# An antibody Fv against a TerB family protein

The starting design was an antibody Fv modelled against a TerB family tellurite resistance protein from a Flavobacteriales bacterium, possibly a single domain of it. All structures and binding effects described here came from calculation, not experiment.

Target: MERRDLIKDELERIGKAISQLLANFLALKTNGNIAMAIENTNKQLKEELDIDVELMLTLQQQVFAEYLESKKLTPQHIEILIDYFFETGSSLKDFHQERARIILNKALEMIDFINNNSKTYSFERKGKEDKIRELIRTLKN

Starting design: VH: EVQLQQPGPVLVKPGPSVKISCKASGFTFNNDPTHWVKQSHGKSLEWIGLVASRYGITYYNQQFKGKATLTVDTSSSTAYMDLNSLTSEDSAVYYCTRVGSPDIPSYVWGTGTTVTVSS VL: QIVLTQSPALMAASPGEKVTITCSVSSSSSLNQVHWYQQKSETSPKPWIYGTSNLASGVPVRFSGSGSGTSYSLTISSMEAEDAATYYCQQGNNLPFTFGGGTKLEIK

Predicted structure:
């Protein structure tokens, strides 16, 4: 197997792993305590993929962009993380509004990161951005 | 109210496949995953997996990987489960289920489909 | 995967008796909560108790749930004939979701 094939296989493995963690979160939040579901999923992201969500929530924009680059995640990987942040923020909106706002703003920062680095328009990504911004507006009630 | 309608009993021979539908009504189908559960006669409930159509994601119990395939048609609000390579061990009642309200982990269960695999 | 052990597998109770059904896991699999379902013959399971202690809609107040960690229970303070059914506990802490083996409760 050539080195390029091994790199492609690793990127596909990471994408599948993030997708499986999102599926796990979606199942756990509807069948268990939302806080537990977030804690378990964040722990797995850190242990299995070295993606530290709690750290990400504390990083300023420029340091956050450098963090994402250091993980060598593809735009497709980051899209799945955006979906995860959207789902966790949405789940917390009635229980922990300030934490939900922080999470949702970080999802917007990830969207900006992809837009700045890919220079391509995505109708689906714009739709995600619009949904996230609308949800944030509801938090100021 | 969310209702999950499944077909009635199915009698099939070993070998081929069967596709079971789960039609949702009363709620937005794409907000929560649809889960599938098997209940063999005289046995407990076994979780097969889920489909989350919003994200194009499936998750299977390892015991059912290769046996079951979960799909969704969002335009008709219908989830599907295909069971392949049928044997007598696949004879069971199959349920679909999903959360009836996003704020309460209280599941609505489908009407159930009895599959009988008979030689 | 997490194994839930229900006890007893089968029991009978007279009207008015207190009934307790247990659901346990090994100490290595401590849970935050369990859910309970009631299933009558030839019907779909019904959500009965969620989040260990919250009664589902329409469940009589004679039912209660309790427990933590590795041991959980469903209690009926005063048995009634309509309570005869099979009861299942379920964990939603980890995928795959798993169910207990069931407790068949009969009326004497």
């Amino acid at each position: 197997m050539e080195r390029r094939d091994l790199i492609k296989d690793e990127l596909e493995r990471i994408g599948k792993a993030i997708s499986q963690l999102l599926a796990n979160f979606l199942a756990l939040k509807t069948n268990g305590n939302i806080a537990m579901a977030i804690e378990n999923t964040n722990k797995q992201l850190k242990e299995e993929l070295d993606i530290d969500v709690e750290l990400m929530l504390t990083l300023q924009q420029q340091v956050f962009a450098e963090y994402l680059e250091s993980k060598k995640l593809t735009p497709q990987h980051i899209e799945i993380l955006i979906d995860y942040f959207f789902e966790t923020g949405s789940s917390l909106k009635d229980f922990h509004q300030e934490r939900a706002r922080i999470i949702l703003n970080k999802a917007l920062e990830m969207i900006d990161f992809i837009n700045n680095n890919s220079k391509t328009y995505s109708f689906e990504r714009k739709g995600k951005e619009d949904k996230i911004r609308e949800l944030i507006r509801t938090l100021k009630n | 109210e969310v209702q999950l309608q499944q077909p009635g009993p199915v009698l099939v021979k070993p070998g081929p496949s069967v596709k079971i539908s789960c039609k949702a009504s009363g709620f937005t189908f794409n907000n929560d995953p649809t889960h599938w559960v098997k209940q063999s006669h005289g046995k407990s409930l076994e979780w097969i997996g889920l489909v989350a159509s919003r994200y194009g994601i499936t998750y299977y119990n390892q015991q059912f990987k290769g046996k079951a395939t979960l799909t969704v048609d969002t335009s008709s609000s219908t989830a599907y489960m295909d069971l392949n390579s049928l044997t007598s061990e696949d004879s069971a009642v199959y349920y679909c289920t999903r959360v009836g309200s996003p704020d309460i982990p209280s599941y609505v269960w489908g009407t159930g489909t009895t599959v009988t695999v008979s030689s | 995967q997490i194994v839930l052990t229900q006890s007893p597998a089968l029991m009978a109770a007279s009207p008015g008796e207190k009934v307790t059904i247990t659901c346990s896991v090994s100490s290595s699999s401590s849970l935050n909560q369990v859910h309970w379902y009631q299933q009558k013959s030839e019907t779909s399971p019904k959500p009965w108790i969620y989040g260990t202690s919250n009664l589902a809609s329409g469940v009589p107040v004679r039912f209660s749930g309790s427990g933590s960690g590795t041991s959980y229970s469903l209690t009926i303070s005063s048995m009634e004939a309509e309570d005869a059914a099979t009861y299942y506990c379920q964990q939603g802490n980890n995928l795959p979701f798993t169910f207990g083996g069931g407790t068949k409760l009969e009326i004497k």

The prefixes H: and L: mark the binder's heavy and light chains, each numbered sequentially rather than by an antibody scheme. Residues without a prefix belong to the target.

The Fv lay along a target helix. In CDR-H2, H:Ile57 covered Ser19, Leu22 and Ala23, while H:Tyr55 rested against Leu22, Leu26 and Asp83 and hydrogen-bonded to Glu87. Farther along, H:Leu50, L:Leu95 and L:Phe97 surrounded Ala27, and H:Tyr107, L:His35 and L:Gln90 hydrogen-bonded to Asn31. Each mutant was made from, and compared with, the incumbent, the best design up to that point.

## L:Leu95→Ile/L:Phe97→Tyr

L:Leu95→Ile/L:Phe97→Tyr was predicted to impair binding severely. In CDR-L3, the leucine had covered Asn24 and Ala27, and the phenylalanine Ala27 and Asn31. The mutant could not be placed reliably, so its contacts were unknown. Branching nearer the backbone, or an added hydroxyl, may fit poorly around a small alanine. The starting design remained the incumbent.

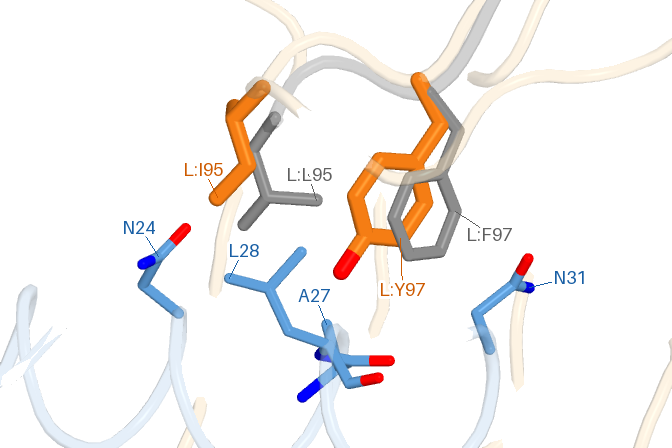
L:Leu95→Ile/L:Phe97→Tyr on the earlier pose, with old side chains gray, new ones orange, and target Asn24, Ala27, Leu28 and Asn31 blue. Here and below, any dashes link polar atoms that lie close in one sampled model; only those that persist from model to model count as bonds in the text.

## H:Leu50→Ile/H:Thr58→Asn/H:Pro105→Leu

The predicted effect of H:Leu50→Ile/H:Thr58→Asn/H:Pro105→Leu was strongly negative. H:Leu50 had touched Ala27, H:Thr58 had made a backbone hydrogen bond to Gln20, and H:Pro105 in CDR-H3 had grazed Thr30 and Asn31. No dependable model of the complex emerged. Losing the proline may have loosened its loop, but any of the mutations could have been responsible, and none was kept.

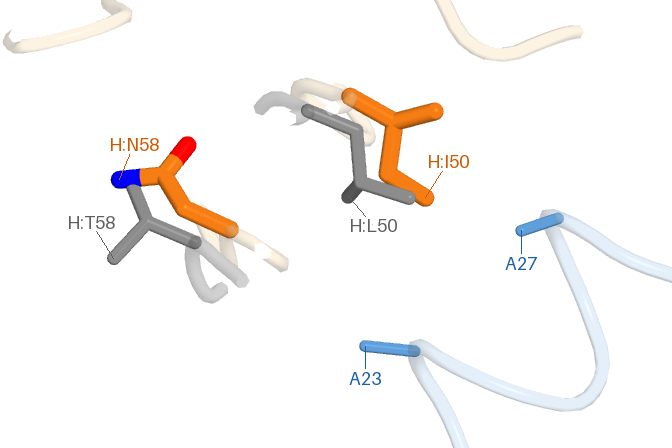
H:Leu50→Ile/H:Thr58→Asn beside target Ala23 and Ala27.

## H:Tyr59→Lys/L:Leu95→Pro

H:Tyr59→Lys/L:Leu95→Pro was predicted to destabilize the complex greatly and was discarded. The CDR-H2 tyrosine had lain against Gln20 and Ala23, and the leucine against Asn24 and Ala27. The new binding mode was uncertain. Lysine lacks the ring's flat surface and proline lacks leucine's reach, so both plausibly covered the helix less well.

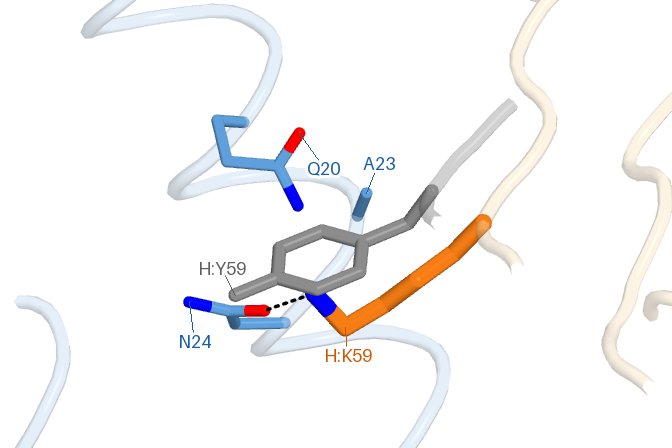
H:Tyr59→Lys near target Gln20, Ala23 and Asn24.

## H:Ile57→Val/L:Gln33→Asn

H:Ile57→Val/L:Gln33→Asn was predicted to improve binding greatly. Each side chain lost a carbon, and the Fv shifted. H:Val57 met Lys16, Ser19 and Gln20 in place of Ser19, Leu22 and Ala23, while L:Asn33 in CDR-L1 stayed in only light contact near Asn31 and Gly32.

H:Arg54 now lay against Ser19 and Ile80 and formed a salt bridge with Asp83. H:Tyr55 left Leu22 and Leu26, and H:Pro33 left Leu26. The shorter side chains may have allowed this repositioning, though their contributions could not be separated. The mutant became the incumbent.

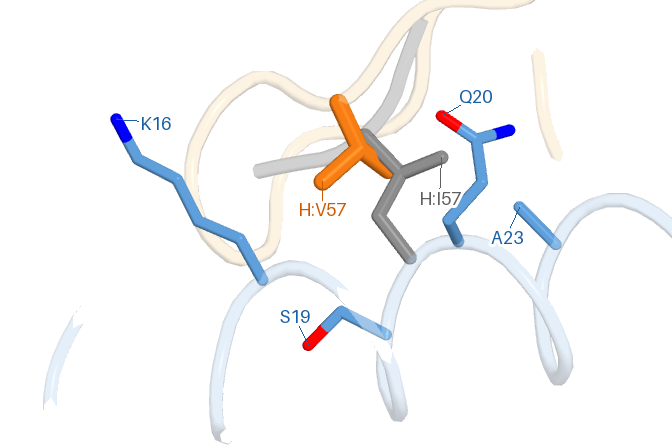
H:Ile57→Val near target Lys16, Ser19, Gln20 and Ala23, with the old binder laid onto the new pose.

## H:Tyr55→Gln/H:Val57→Glu

H:Tyr55→Gln/H:Val57→Glu was predicted to be very harmful. The tyrosine, by now against Glu12, Gly15 and Lys16, gave way to a glutamine hydrogen-bonded to Ser19. H:Glu57 kept only Ser19 of the valine's partners, and H:Arg54 lost Ser19 and Ile80. Flexible polar side chains apparently substituted poorly for a ring and a compact hydrophobe, despite gains at Leu26 and Asn24 elsewhere. The incumbent stood.

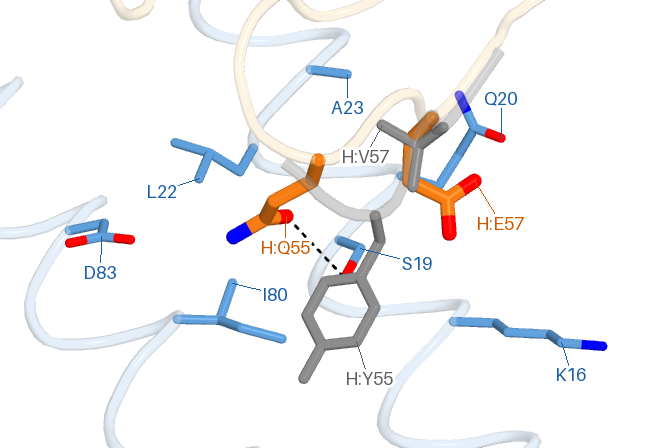
H:Tyr55→Gln/H:Val57→Glu near target Lys16, Ser19, Gln20 and Asp83, with the old binder laid onto the new pose.

## H:Val99→Pro/L:Asn32→Gln

For H:Val99→Pro/L:Asn32→Gln, the predicted effect was negative. The CDR-H3 proline touched Thr30 just as valine had. In CDR-L1, the longer glutamine reached Met36 but gave up the hydrogen bond to target Asn33. H:Arg54 lost Ser19 and Ile80, while H:Tyr55 gained Ser19 and Leu22. These mixed changes did not clearly explain the result, although proline may have constrained the loop unfavorably. The mutant was dropped.

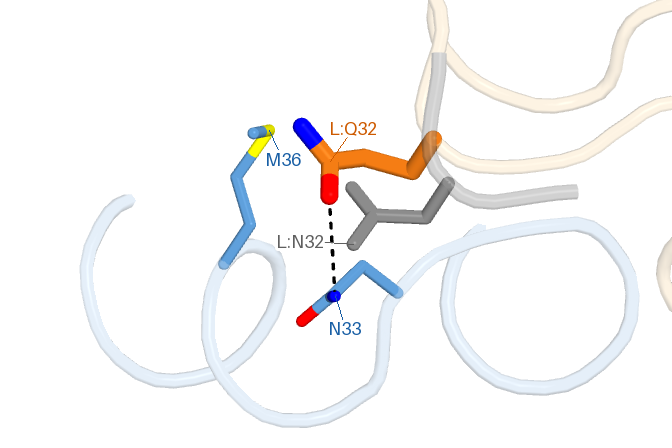
L:Asn32→Gln beside target Asn33 and Met36.

## L:Asn32→Gln/L:Gly92→Leu/L:Asn94→Gln

L:Asn32→Gln/L:Gly92→Leu/L:Asn94→Gln was predicted to stabilize the complex. L:Gln32 exchanged target Asn33 for a hydrogen bond to Asn31 and contact with Met36. In CDR-L3, L:Leu92 rested against Thr30 and Asn31 where glycine had offered almost no surface, while L:Gln94 only brushed Leu28, as before. H:Asn31 gained a hydrogen bond to Glu87, and H:Arg54 left Ser19 and Ile80 but added a salt bridge with Glu124.

Filling the space beside Asn31 was a plausible source of the gain, though untested alone. L:Gln32 had also appeared in the preceding mutant, so it did not guarantee improvement. All three mutations entered the incumbent.

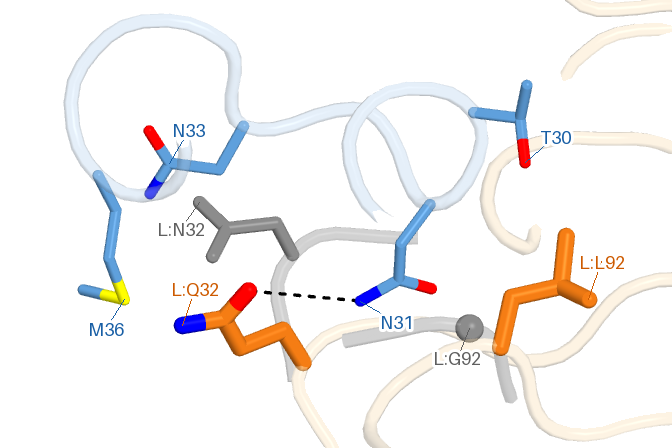
L:Asn32→Gln/L:Gly92→Leu around target Thr30, Asn31, Asn33 and Met36.

## H:Tyr59→His/L:Leu92→Phe

H:Tyr59→His/L:Leu92→Phe was predicted to impair binding sharply and was not retained. H:Tyr59 had been only loosely touching Gln20 and Asn24, whereas L:Leu92 sat against Thr30 and Asn31. The mutant had no trustworthy placement. A rigid phenyl ring may have been too large for the space leucine filled, but the histidine could also have contributed.

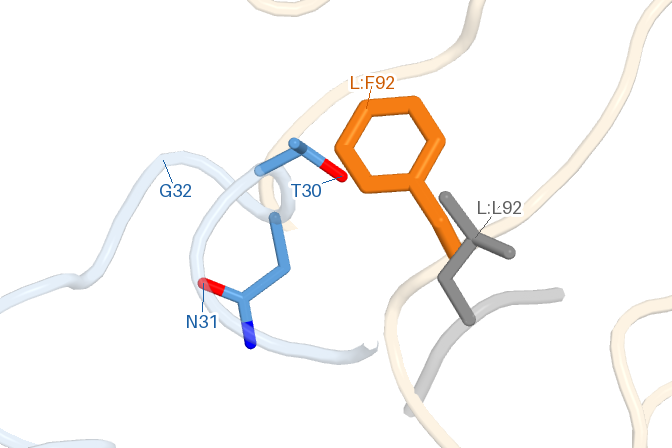
L:Leu92→Phe near target Thr30, Asn31 and Gly32.

## H:Phe29→Gln/H:Tyr55→Ser

A large negative effect was predicted for H:Phe29→Gln/H:Tyr55→Ser. In CDR-H1, glutamine failed to maintain the phenylalanine's contact with Phe86. The incumbent's H:Tyr55 lay among Ser19, Leu22, Ile80 and Asp83, hydrogen-bonding to the last; serine merely skimmed Leu22 and Asp83. It kept a hydroxyl but presumably lacked the reach to use it. H:Arg54 also lost its salt bridges, and the incumbent stayed.

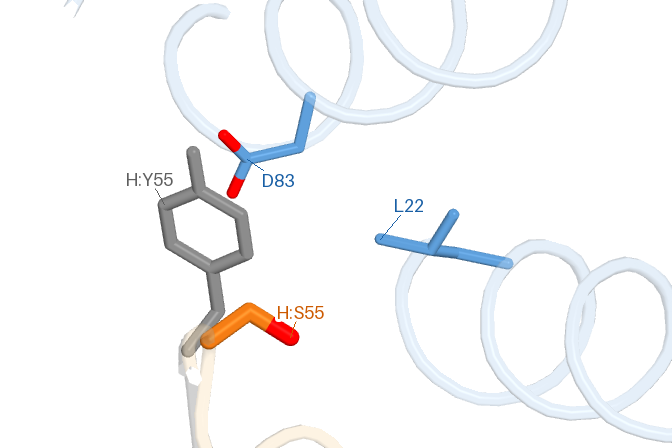
H:Tyr55→Ser near target Leu22 and Asp83, with the old binder laid onto the new pose.

## H:Phe29→Asp/H:Tyr107→Gln/L:His35→Ser

H:Phe29→Asp/H:Tyr107→Gln/L:His35→Ser was predicted to destabilize the complex badly. H:Asp29 lost Phe86, and H:Gln107 in CDR-H3 still touched Thr30 but without the tyrosine's hydrogen bond. In CDR-L1, serine was apparently too short to replace the histidine's hydrogen bond and contact with Asn31. The Fv moved, H:Tyr55 returned to Leu26 and Glu87, and the H:Arg54 salt bridges broke. Nothing was carried forward.

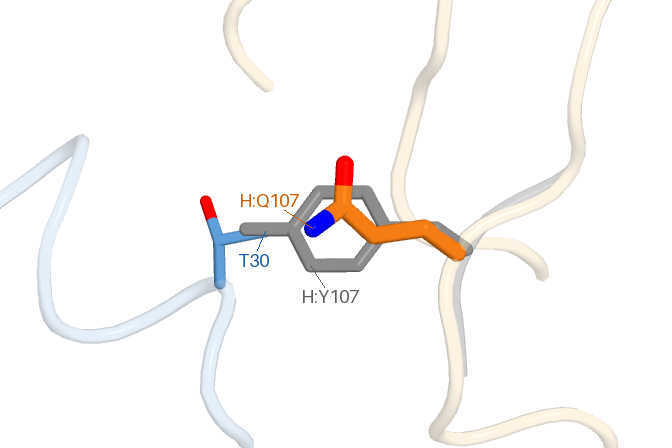
H:Tyr107→Gln beside target Thr30, with the old binder laid onto the new pose.

## H:Tyr55→Lys/H:Tyr107→His/L:Phe97→Leu

The prediction for H:Tyr55→Lys/H:Tyr107→His/L:Phe97→Leu was that it would be highly harmful, and no arrangement could be assigned with confidence. The tyrosines had hydrogen-bonded to Asp83 and Thr30, and L:Phe97 had covered Ala27 and Leu28. Lysine could in principle pair with Asp83, but giving up large rings across the interface probably cost more. The incumbent was unchanged.

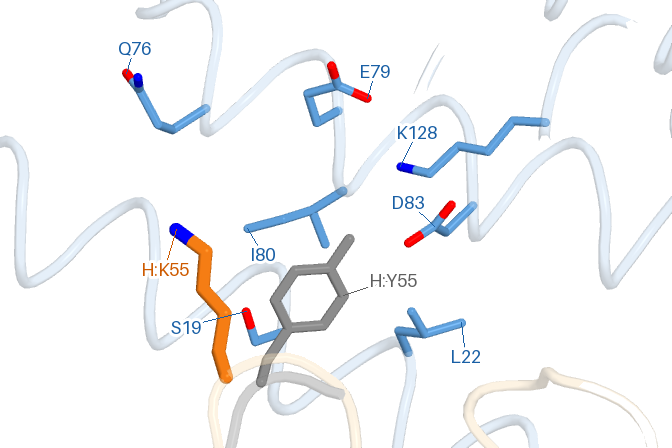
H:Tyr55→Lys on the earlier pose, near target Ser19, Leu22, Glu79, Ile80 and Asp83.

## H:Arg54→Glu/L:Asn93→Phe

H:Arg54→Glu/L:Asn93→Phe was predicted to impair binding. The CDR-H2 charge reversal removed the salt bridges with Asp83 and Glu124, along with an unfavorable approach to Lys128, and the glutamate paired with Lys131 instead. In CDR-L3, phenylalanine traded a hydrogen bond to Asn31 for contact with Met36. As the Fv shifted, H:Tyr55 swapped its Asp83 hydrogen bond for one to Glu87. The new partners apparently did not compensate, and the mutant was set aside.

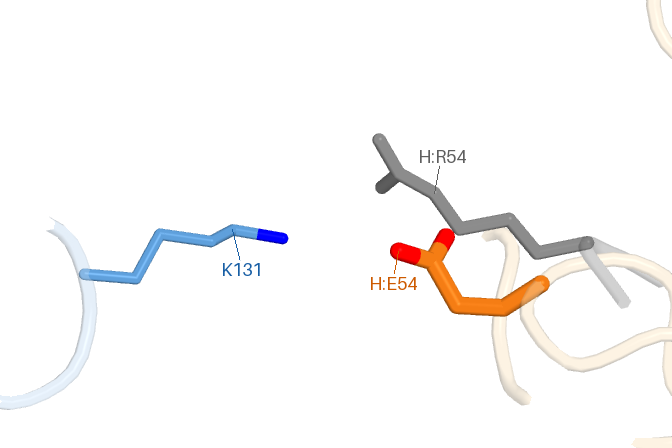
H:Arg54→Glu with target Lys131, the old binder laid onto the new pose.

## L:His35→Leu/L:Leu95→His

L:His35→Leu/L:Leu95→His had a strongly negative predicted effect and was rejected. L:His35 had hydrogen-bonded to Asn31, which a leucine side chain cannot do, and L:Leu95 had rested on Asn24, where a polar ring may fit poorly. With the mutant's position unresolved, both explanations remained conjecture.

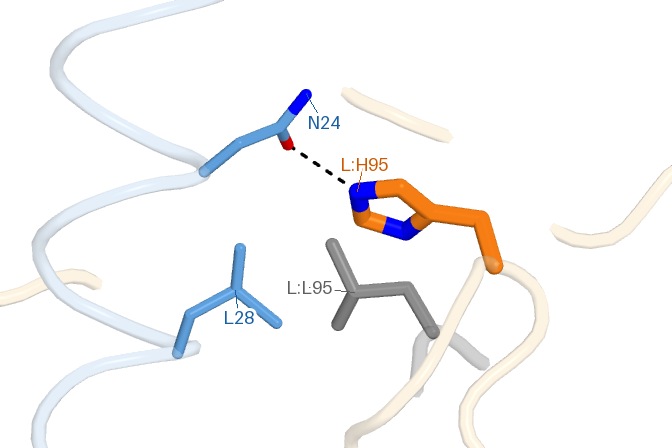
L:Leu95→His near target Asn24 and Leu28.

## H:Phe29→Leu/H:Tyr107→Phe/L:Asn33→Gln

H:Phe29→Leu/H:Tyr107→Phe/L:Asn33→Gln was predicted to destabilize the complex substantially. H:Leu29 did not hold Phe86, and H:Phe107, lacking the hydroxyl, lost Thr30 altogether. L:Gln33 preserved the hydrogen bond to the Asn31 backbone. The Fv shifted, and H:Arg54 exchanged Asp83 and Glu124 for Glu87. Even these conservative changes seemed to remove features that held the pose, and the incumbent remained.

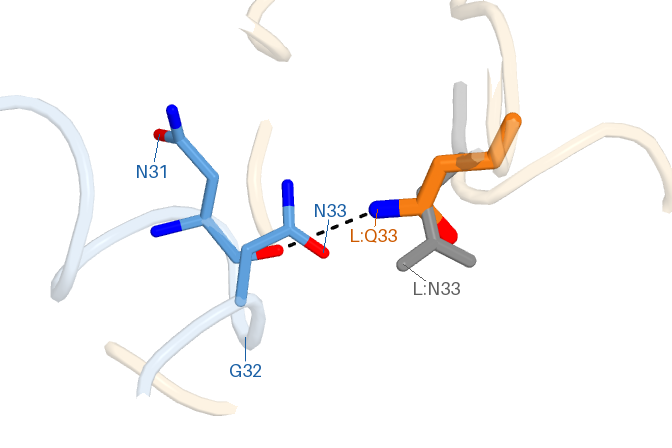
L:Asn33→Gln beside target Asn31, Gly32 and Asn33.

## H:Asp32→Glu/H:Tyr55→His/H:Tyr107→Pro

H:Asp32→Glu/H:Tyr55→His/H:Tyr107→Pro was predicted to do considerable harm. In CDR-H1, the acidic side chain stayed marginal, moving from Leu26 toward Lys29 and Thr30. H:His55 kept Leu22 and Asp83 but lost Ser19, Ile80 and the hydrogen bond. H:Pro107 made no lasting contact, and H:Val57 left Gln20. Both tyrosine replacements probably lacked the necessary length, and the mutant was not adopted.

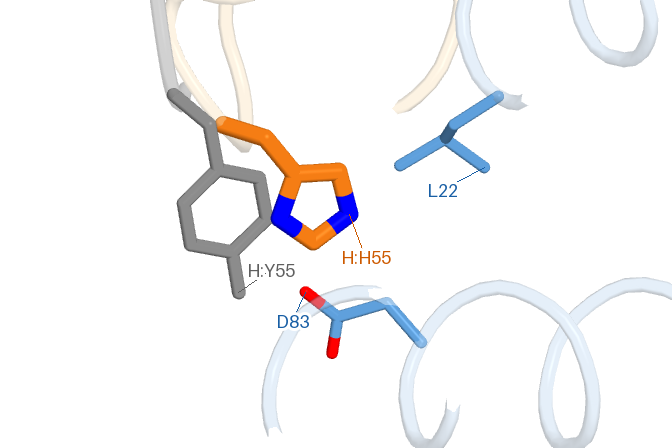
H:Tyr55→His near target Leu22 and Asp83, with the old binder laid onto the new pose.

## The resulting design

The best design carried H:Ile57→Val/L:Asn32→Gln/L:Gln33→Asn/L:Gly92→Leu/L:Asn94→Gln. It was predicted to bind far better than the start, with a confidently modelled interface.

Final design: VH: EVQLQQPGPVLVKPGPSVKISCKASGFTFNNDPTHWVKQSHGKSLEWIGLVASRYGVTYYNQQFKGKATLTVDTSSSTAYMDLNSLTSEDSAVYYCTRVGSPDIPSYVWGTGTTVTVSS VL: QIVLTQSPALMAASPGEKVTITCSVSSSSSLQNVHWYQQKSETSPKPWIYGTSNLASGVPVRFSGSGSGTSYSLTISSMEAEDAATYYCQQLNQLPFTFGGGTKLEIK

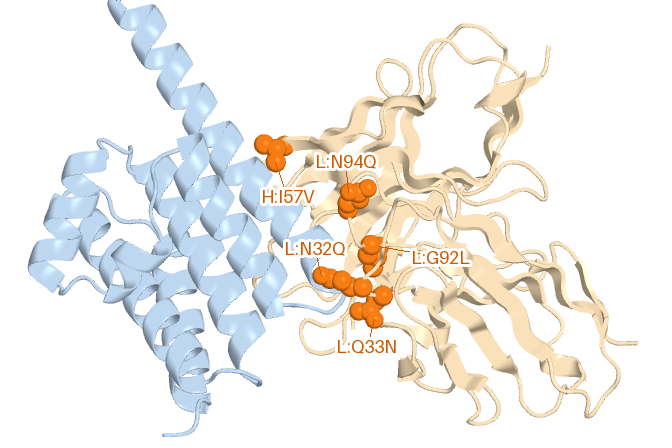
The whole final complex, with the target pale blue, the binder pale orange and side chains that differ from the start as orange spheres.

## What the target wanted from a binder

Because every mutant combined mutations, preferences at single positions remained inferences. Around target Asn31, the predictions favored hydrogen-bonding side chains at L:Gln32, L:Asn33, L:His35 and L:Asn93, with a medium-sized hydrophobe at L:Leu92 and a hydroxyl-bearing ring at H:Tyr107 for Thr30. Along the helix, they favored nonpolar cover from a small H:Val57 at Ser19 and Gln20, L:Leu95 at Asn24, and L:Phe97 at Ala27 and Leu28.

On the neighboring helices, they favored a positive H:Arg54 between Asp83 and Glu124, H:Tyr55 to span Leu22 and Ile80 while hydrogen-bonding to Asp83, and an aromatic H:Phe29 against Phe86.

The changes to avoid, by these predictions, were replacing those aromatic residues or L:Leu95, placing acids at H:54 or H:57, enlarging L:Leu92 to a ring, and removing hydrogen-bonding groups around Asn31.